# Antibody Fv variants against a DUF3108 domain-containing protein

Target, a DUF3108 domain-containing protein from Bdellovibrionales: MGVERLTWQVGDSANYNVNMGFIQGTMEMVVASVGADGIWMHQNVDLGFAGKQEIKTLIDAETGAIKKMIVNGKEEQVPDQNIEVISTNQEQVTVPAGTFDSMHVVAREQGKSEDINIWANPLVVPMSGMLKQVAPGPMGEITIECTAFHRN

Starting Fv, with heavy and light chains each numbered sequentially: VH: QVQLVQSGAEVKKPGASVKLSCKASGFTSTREYISWVRQAPGQGLEWMGEINPKRGTTNYAQKFQGRVTITADTSTSTAYMELSSLRSEDTAVYYCARSELFITPGFEILLRLGFDSWGQGTLVTVSS VL: DIQMTQSPSSLSASVGDKVTITCHASQGIKIYLAWYQQKPGKAPKPLIYAAAYLVSGVPSRFSGGGSGADYTLTISSLQPEDFATYYCQQNDLSSWTFGQGTKVEIK

A model of the two together, with the target as the first chain:
Amino acid sequence: MGVERLTWQVGDSANYNVNMGFIQGTMEMVVASVGADGIWMHQNVDLGFAGKQEIKTLIDAETGAIKKMIVNGKEEQVPDQNIEVISTNQEQVTVPAGTFDSMHVVAREQGKSEDINIWANPLVVPMSGMLKQVAPGPMGEITIECTAFHRN
Amino acid sequence: QVQLVQSGAEVKKPGASVKLSCKASGFTSTREYISWVRQAPGQGLEWMGEINPKRGTTNYAQKFQGRVTITADTSTSTAYMELSSLRSEDTAVYYCARSELFITPGFEILLRLGFDSWGQGTLVTVSS
Amino acid sequence: DIQMTQSPSSLSASVGDKVTITCHASQGIKIYLAWYQQKPGKAPKPLIYAAAYLVSGVPSRFSGGGSGADYTLTISSLQPEDFATYYCQQNDLSSWTFGQGTKVEIK
């Protein structure tokens, strides 16, 4: 069995609610272009009174790794996160977009004691297939939940 | 908790340079930054610049561009700040301070919230 | 550069008083504002991040608020240990600016 290239298509999109304690917002992800150098994904985050962030990432189509990151029009070095997968299980997850079968991934950042929880199904939601993410943050737990998606 | 321990007080003449050190308990992440902040006697706090020690990248306040150089030695977990062409108005307590870039696992959100650790401060006196 | 202006520059108050300090930015900074407390001869210590998030270990009598260009730090019932100078700071991904400070004196 060989390794399959990512087959994301221009116009694939997913929308999310974001909750960071007292900050509540939305996020839109879209595949903007696909080319020889990889896949450009655009992320638009609107945190209401906390402002907006535009994040563009260049994704390696072979590995899924982020090669380049542009934040609010400025190229930034891609930070290391050093995240280790602890377990995976299949289960259903319910988000505003619906109830779906998912792979529930439990992960942890090296040197930290708190878990990261990701529910994904790339056969349903395009791109990474993220349906829900719950992760520790500097102002408490951050929850991201899919509200809509579109596969071209 | 990250601890920051700074070098001792300095007395300098106008026109000289000073190089201060800030020893951390460790530099473990490419998301960590060490800033230098000064405070003249009876005055407020003034950010001078920062370094990402693991990457070696720097960012300086425009007022200090050309006079300040911030470096780091990861083998000793120490950041340095050198200020050149000293004047009497450079007399101040100089602090190092740590901050961290937070990024969500999928690179959805980036935040910098402020300084979470400060060194004890180093007095630099510039007098003839 | 964003300029940060604090008011008042100093104040005197009695133990138990409610104290409010304001911080005005020369343009909107959303909520990316921190508050620090500094006692004489000591390094500053953080009180509040993101305009309103109380740092762990800071007494609950401290609170923050605001959005856009205007922010407040409130001490609901002033205690003797709250004698200090308070600084606001705007922050973003690349630059930092402090207010000029507010000295709080206990009568």

All structures and effects are computed predictions, made without laboratory measurement.

## Heavy F102V and P105K

Heavy Phe102 lies against target Pro136, Gly137, Pro138 and Ile142, and heavy Pro105 against target Ile116, Gln133 and Ala135. The variant shows greatly reduced predicted binding, so the starting design remains the baseline, the best design so far. No reliable pose emerges. Lost aromatic surface or a charge in the largely nonpolar proline site could be responsible.

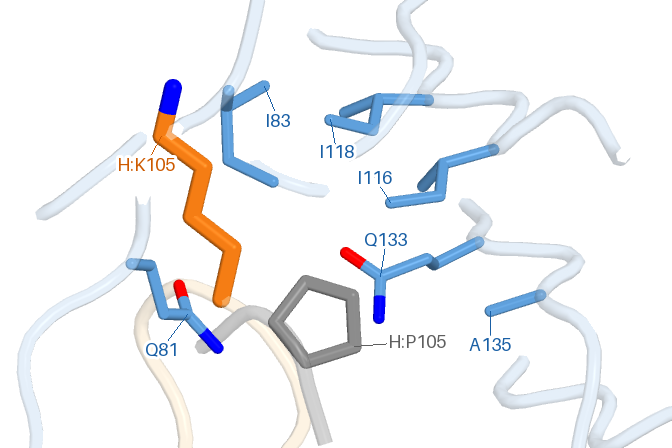
Heavy P105K (old side chain gray, new orange) beside target Ile116, Gln133 and Ala135 (blue). Only one of the repeated predictions is pictured each time, with dashes for its possible hydrogen bonds; only those that persist from model to model count as bonds in the text.

## Heavy E100Q and P105Q

Heavy Glu100 grazes target Lys112, while heavy Pro105 meets target Ile116, Gln133 and Ala135. With both mutations installed, the Fv is predicted to be a far inferior binder, and the baseline stands. Again it cannot be placed confidently. Both variants so far remove the proline, suggesting that its compact, rigid ring matters, although neither isolates it.

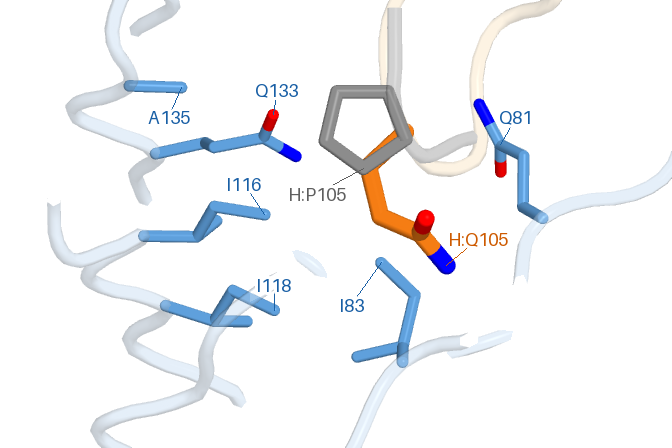
Heavy P105Q with target Ile83, Ile116, Gln133 and Ala135.

## Heavy I109D and light Y53H

Heavy Ile109 touches target Met20, and light Tyr53 touches target Met139. The expected effect on affinity is strongly detrimental, and neither mutation is kept. There is no dependable structure to inspect, but burying aspartate beside methionine would plausibly be costly.

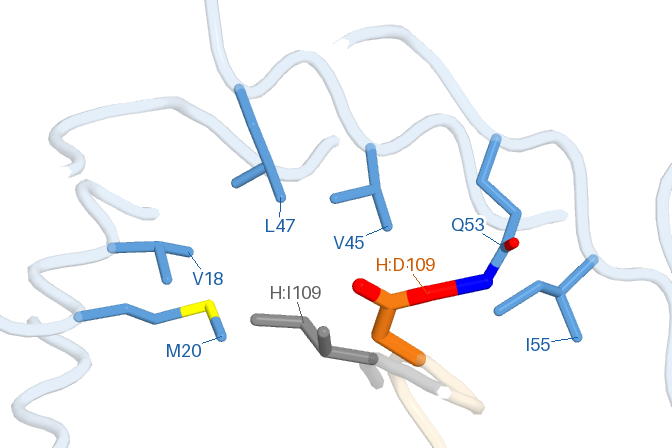
Heavy I109D among target Val18, Met20, Val45 and Leu47.

## Heavy R31K and E108N

Heavy Arg31 contacts target Pro79, hydrogen-bonds to the Asp80 backbone and pairs with Glu109. Heavy Glu108 lies against target Met27 and Ile144 and hydrogen-bonds to Gln133. Against the baseline, the variant is predicted to bind better, and it becomes the new baseline.

Heavy Lys31 keeps the salt bridge, and heavy Asn108 meets target Met69. Heavy Glu100 gains a salt bridge to target Lys112, although two backbone hydrogen bonds to target Gln81 disappear. Removing a carboxylate from nonpolar surroundings may help, but the mutations are not tested separately.

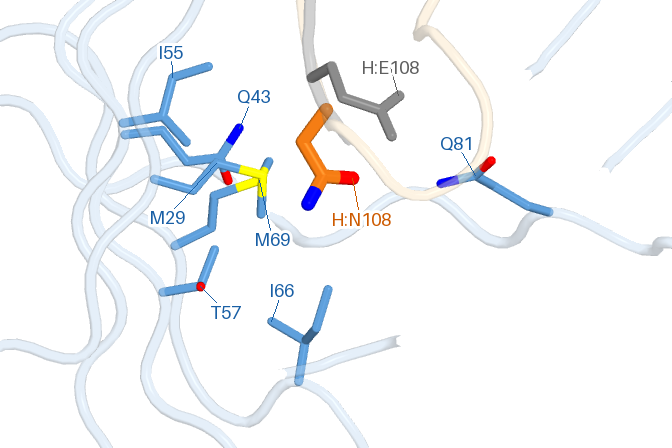
Heavy E108N with target Gln43, Ile55, Ile66 and Met69.

## Heavy R55N, I103V and N108F

Heavy Arg55 hydrogen-bonds to target Gln77 and the Val78 backbone. Heavy Ile103 touches target Pro79 and Gln81, and heavy Asn108 touches target Met69. The mutations leave the modelled hold on the target about as it was, and the baseline is retained.

Heavy Phe108 reaches target Met27, Met29, Met130 and Ile144, while heavy Asn55 lacks the arginine's hydrogen bonds and heavy Val103 loses target Gln81. Gains and losses may cancel.

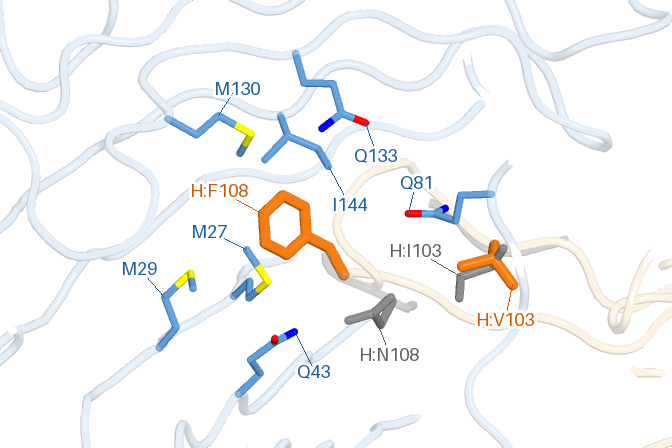
Heavy N108F and I103V with target Met27, Met29, Gln81, Met130 and Ile144.

## Heavy L111Y and light A52L

Heavy Leu111 rests on target Met20, and light Ala52 on target Phe22. This variant shows improved predicted binding, and both mutations are carried forward.

Each larger side chain keeps its partner and adds another: heavy Tyr111 reaches target Pro138, and light Leu52 reaches target Phe49. Fuller hydrophobic coverage is a likely reason, though the pose also shifts, pairing heavy Arg55 with target Asp80 and breaking the salt bridge from heavy Glu100.

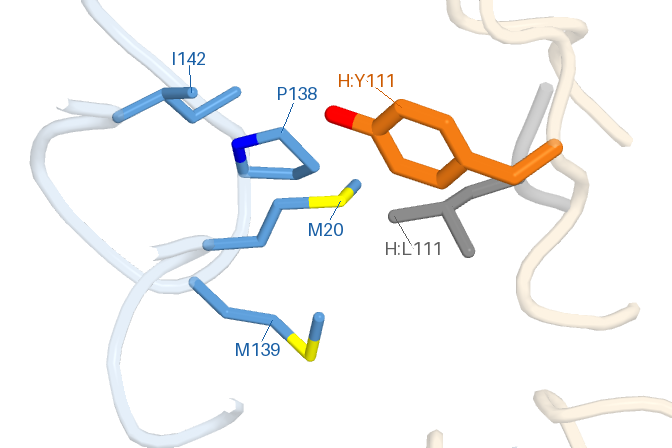
Heavy L111Y with target Met20, Pro138 and Met139.

## Heavy I103L and light I31F

Heavy Ile103 contacts target Pro79 and Gln81. Light Ile31 now lies against target Leu47, Ala50 and Gly51, sharing a backbone hydrogen bond with that alanine. With these mutations, the Fv is expected to be an inferior binder, so the baseline stays.

Heavy Leu103 keeps the same partners, but light Phe31 meets target Leu47 and Gln53 without the hydrogen bond. The ring may be too bulky to let the backbones approach.

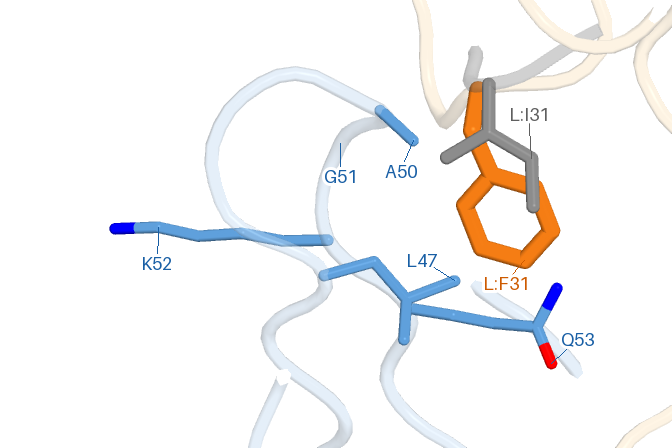
Light I31F with target Leu47, Ala50, Gly51 and Gln53.

## Light L93G and S94T

Light Leu93 sits against target Val71 and Glu76, and light Ser94 skims target Lys74 and Glu76. The predicted effect on affinity is detrimental, and the pair is dropped.

Light Thr94 contacts target Lys74, but light Gly93 hardly reaches the target and light Asp92 loses its salt bridge to that lysine. Glycine probably sacrifices useful packing and may loosen the loop.

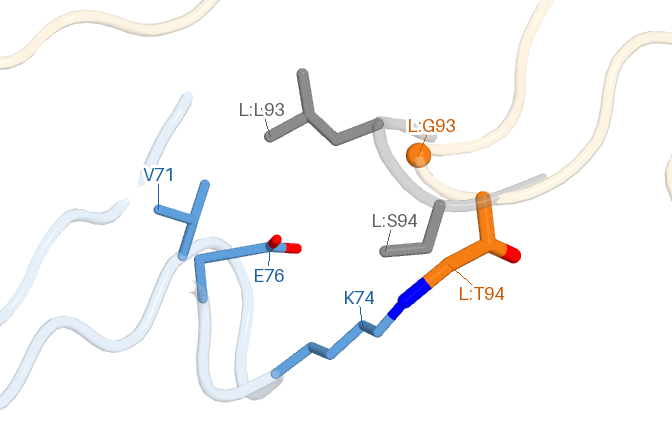
Light L93G and S94T with target Val71, Lys74 and Glu76.

## Heavy L113R and light Y32F

Heavy Leu113 covers target Pro138 and Met139, while light Tyr32 brushes target Met20 and Ile23. Relative to the baseline, computed binding is far worse, and neither mutation is adopted.

The Fv takes a different pose, with heavy Arg113 near target Glu4 and light Phe32 on target Met103 and Pro122. A charge on the nonpolar patch that leucine covered may disfavor the previous arrangement.

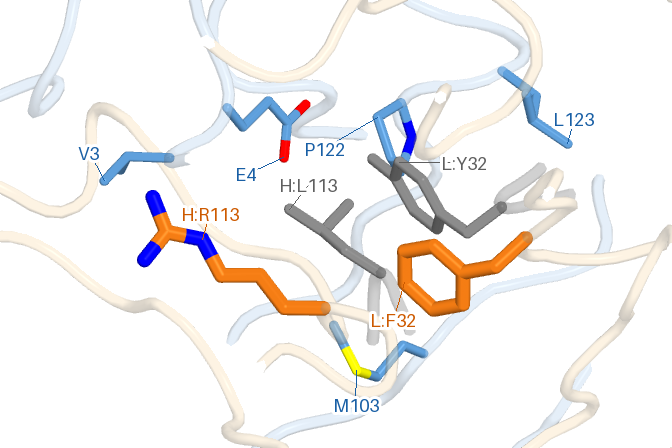
Light Y32F and heavy L113R near target Glu4, Met103 and Pro122, with the old binder overlaid on the new pose.

## Heavy F102H, light I31A and light L52A

Heavy Phe102 touches target Pro138; light Ile31 touches target Leu47, Ala50 and Gly51; and light Leu52 touches target Phe22 and Phe49. The mutations leave the predicted grip essentially unchanged and are not carried forward.

Heavy His102 and light Ala52 keep their partners, whereas light Ala31 only grazes target Ala50. The contacts do not explain why that loss is tolerated, unless a new hydrogen bond from heavy Thr30 to target Asp80 compensates.

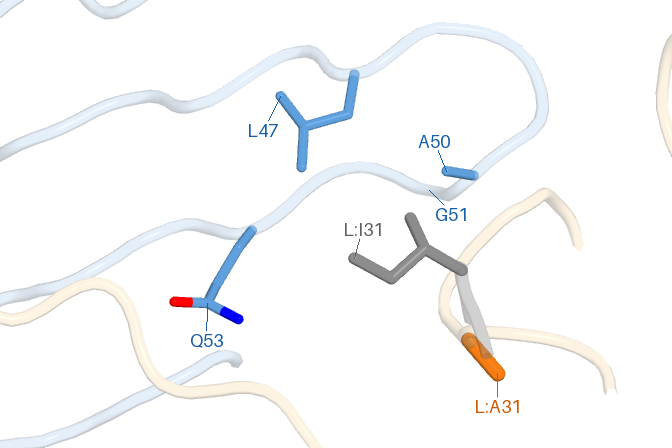
Light I31A with target Leu47, Ala50 and Gly51.

## Heavy R55Y, light K30D and light Y32K

Heavy Arg55 engages target Gln77 through Asp80 by hydrogen bonds, packing and a salt bridge. Light Lys30 makes only marginal contact with target Ala50 and Asn72, as does light Tyr32 with target Met20 and Ile23. The variant shows improved modelled binding and becomes the baseline.

Heavy Tyr55 lies on target Gln77 and Pro79 and hydrogen-bonds to the Asp80 backbone. Light Asp30 meets target Ala50 and Gly51, light Lys32 hydrogen-bonds to the target Ala50 backbone, and light Ile31 regains target Phe22 and Ile23. Closer seating of this light-chain loop may contribute, though no single mutation can be credited.

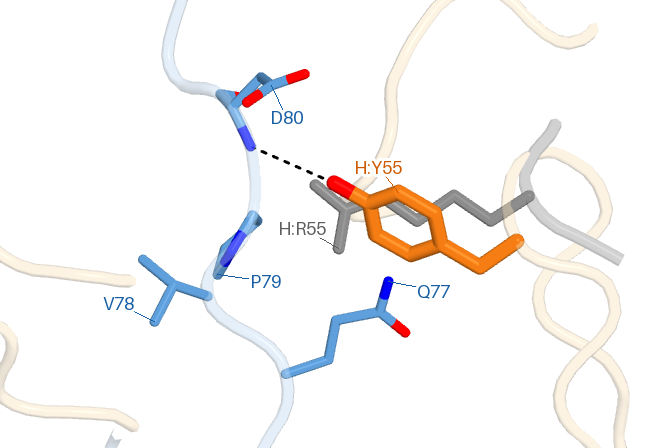
Heavy R55Y along target Gln77, Val78, Pro79 and Asp80.

## Heavy Y111L and light I31Y

Heavy Tyr111 spans target Met20 and Pro138, and light Ile31 nestles among target Phe22, Ile23, Phe49 and Ala50. With both replaced, the Fv is predicted to be a much poorer binder, and the baseline stands.

Heavy Leu111 retains only target Met20, and light Tyr31 only target Phe49. Either loss could matter, and the result echoes the earlier variant with an aromatic ring at light 31.

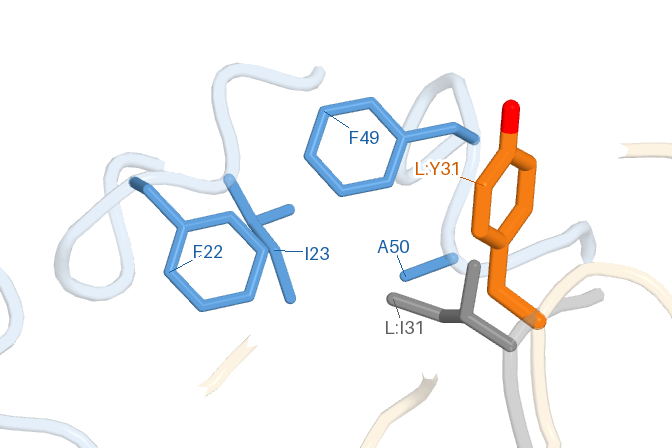
Light I31Y with target Phe22, Ile23, Phe49 and Ala50.

## Heavy I103S, heavy L113W and light D30R

Heavy Ile103 contacts target Pro79 and Gln81, heavy Leu113 target Pro138 and Met139, and light Asp30 target Ala50 and Gly51. The computed effect on affinity is severely detrimental, so the baseline is kept.

Heavy Ser103 still touches target Pro79 and hydrogen-bonds to Gln81, and light Arg30 keeps the same neighbors. However, heavy Trp113 loses target Met139, and heavy Tyr111 loses target Met20. Disturbed hydrophobic packing is a possible cause.

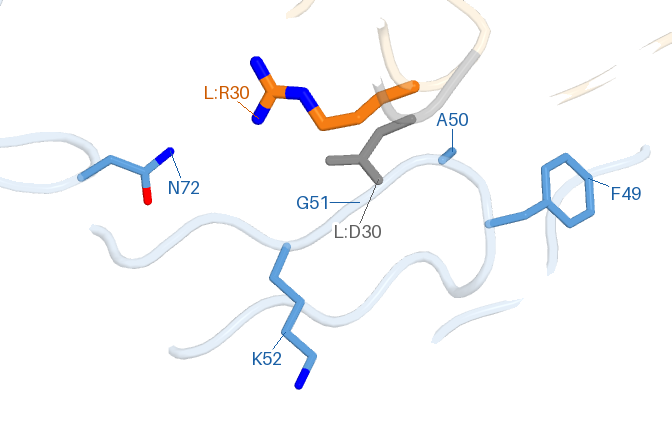
Light D30R with target Phe49, Ala50, Gly51 and Lys52.

## Heavy T30N and K31R

Heavy Thr30 and Lys31 both touch target Pro79; the former hydrogen-bonds to the target Asp80 backbone, and the latter pairs with target Glu109. Predicted binding is roughly equivalent to that of the baseline, which is retained.

Both new residues preserve these interactions and add contact with target Asp80. This may be offset because heavy Arg31 approaches the like-charged target Lys112 and heavy Tyr55 loses its hydrogen bond.

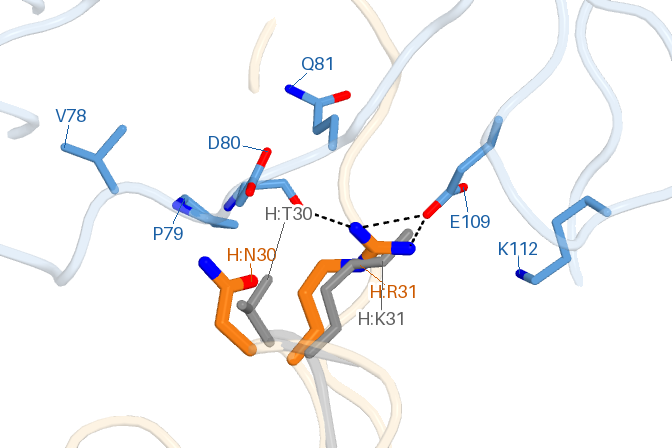
Heavy K31R and T30N with target Pro79, Asp80, Glu109 and Lys112.

## Heavy I103T, light D30G and light L52I

Heavy Ile103 rests on target Pro79 and Gln81, light Asp30 on target Ala50 and Gly51, and light Leu52 on target Phe22. The mutations leave the predicted hold far looser and are discarded.

Light Ile52 keeps its partner, but heavy Thr103 and light Gly30 make only glancing contact. Smaller side chains may weaken two separate patches at once.

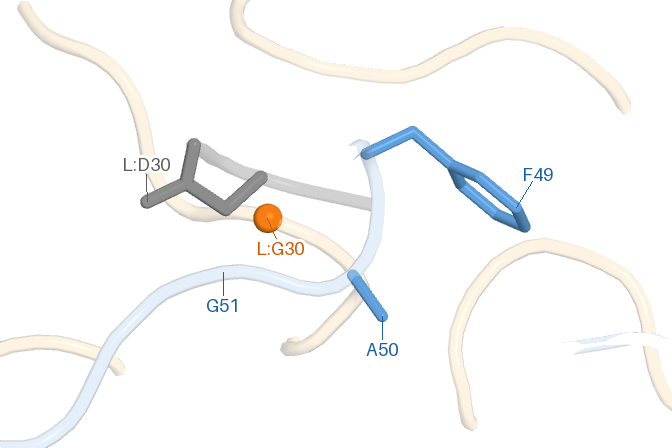
Light D30G with target Phe49, Ala50 and Gly51.

## The resulting design

The best design carries heavy R31K, R55Y, E108N and L111Y with light K30D, Y32K and A52L. Its interface is confidently modelled, and its predicted binding is far better than that of the starting Fv.

Final sequence: VH: QVQLVQSGAEVKKPGASVKLSCKASGFTSTKEYISWVRQAPGQGLEWMGEINPKYGTTNYAQKFQGRVTITADTSTSTAYMELSSLRSEDTAVYYCARSELFITPGFNILYRLGFDSWGQGTLVTVSS VL: DIQMTQSPSSLSASVGDKVTITCHASQGIDIKLAWYQQKPGKAPKPLIYAALYLVSGVPSRFSGGGSGADYTLTISSLQPEDFATYYCQQNDLSSWTFGQGTKVEIK

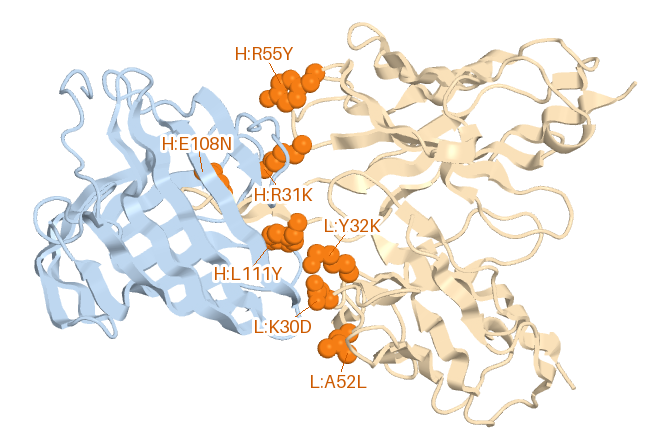
The final complex, with the target pale blue, the binder pale orange and the mutated side chains as orange spheres.

## What the predictions favor

The predictions favor a largely hydrophobic heavy CDR3 loop. Heavy Phe107, never mutated here, sits among target Tyr16, Met27, Met29, Met130 and Ile144. Around it, the preferred arrangement has heavy Pro105 on target Ile116 and Ala135, heavy Ile103 on target Pro79, heavy Ile109 on target Val45 and heavy Leu110 on target Met69. Heavy Tyr111 and Leu113 cover target Met20, Pro138 and Met139, while heavy 108 appears to accept uncharged residues of different sizes.

At the edges, the models favor aliphatic light Ile31 and nonpolar light Leu52 near target Phe22, light Leu93 on target Val71, and a positive charge at heavy 31 facing target Glu109. Heavy Tyr55 and light Lys32 supply hydrogen bonds to the target backbone.

The predictions disfavor replacing heavy Pro105, charges at heavy 109 or 113, small polar residues at heavy 103, aromatic rings at light 31, and glycine at light 30 or 93. Because every variant combines mutations, each of these preferences remains an inference.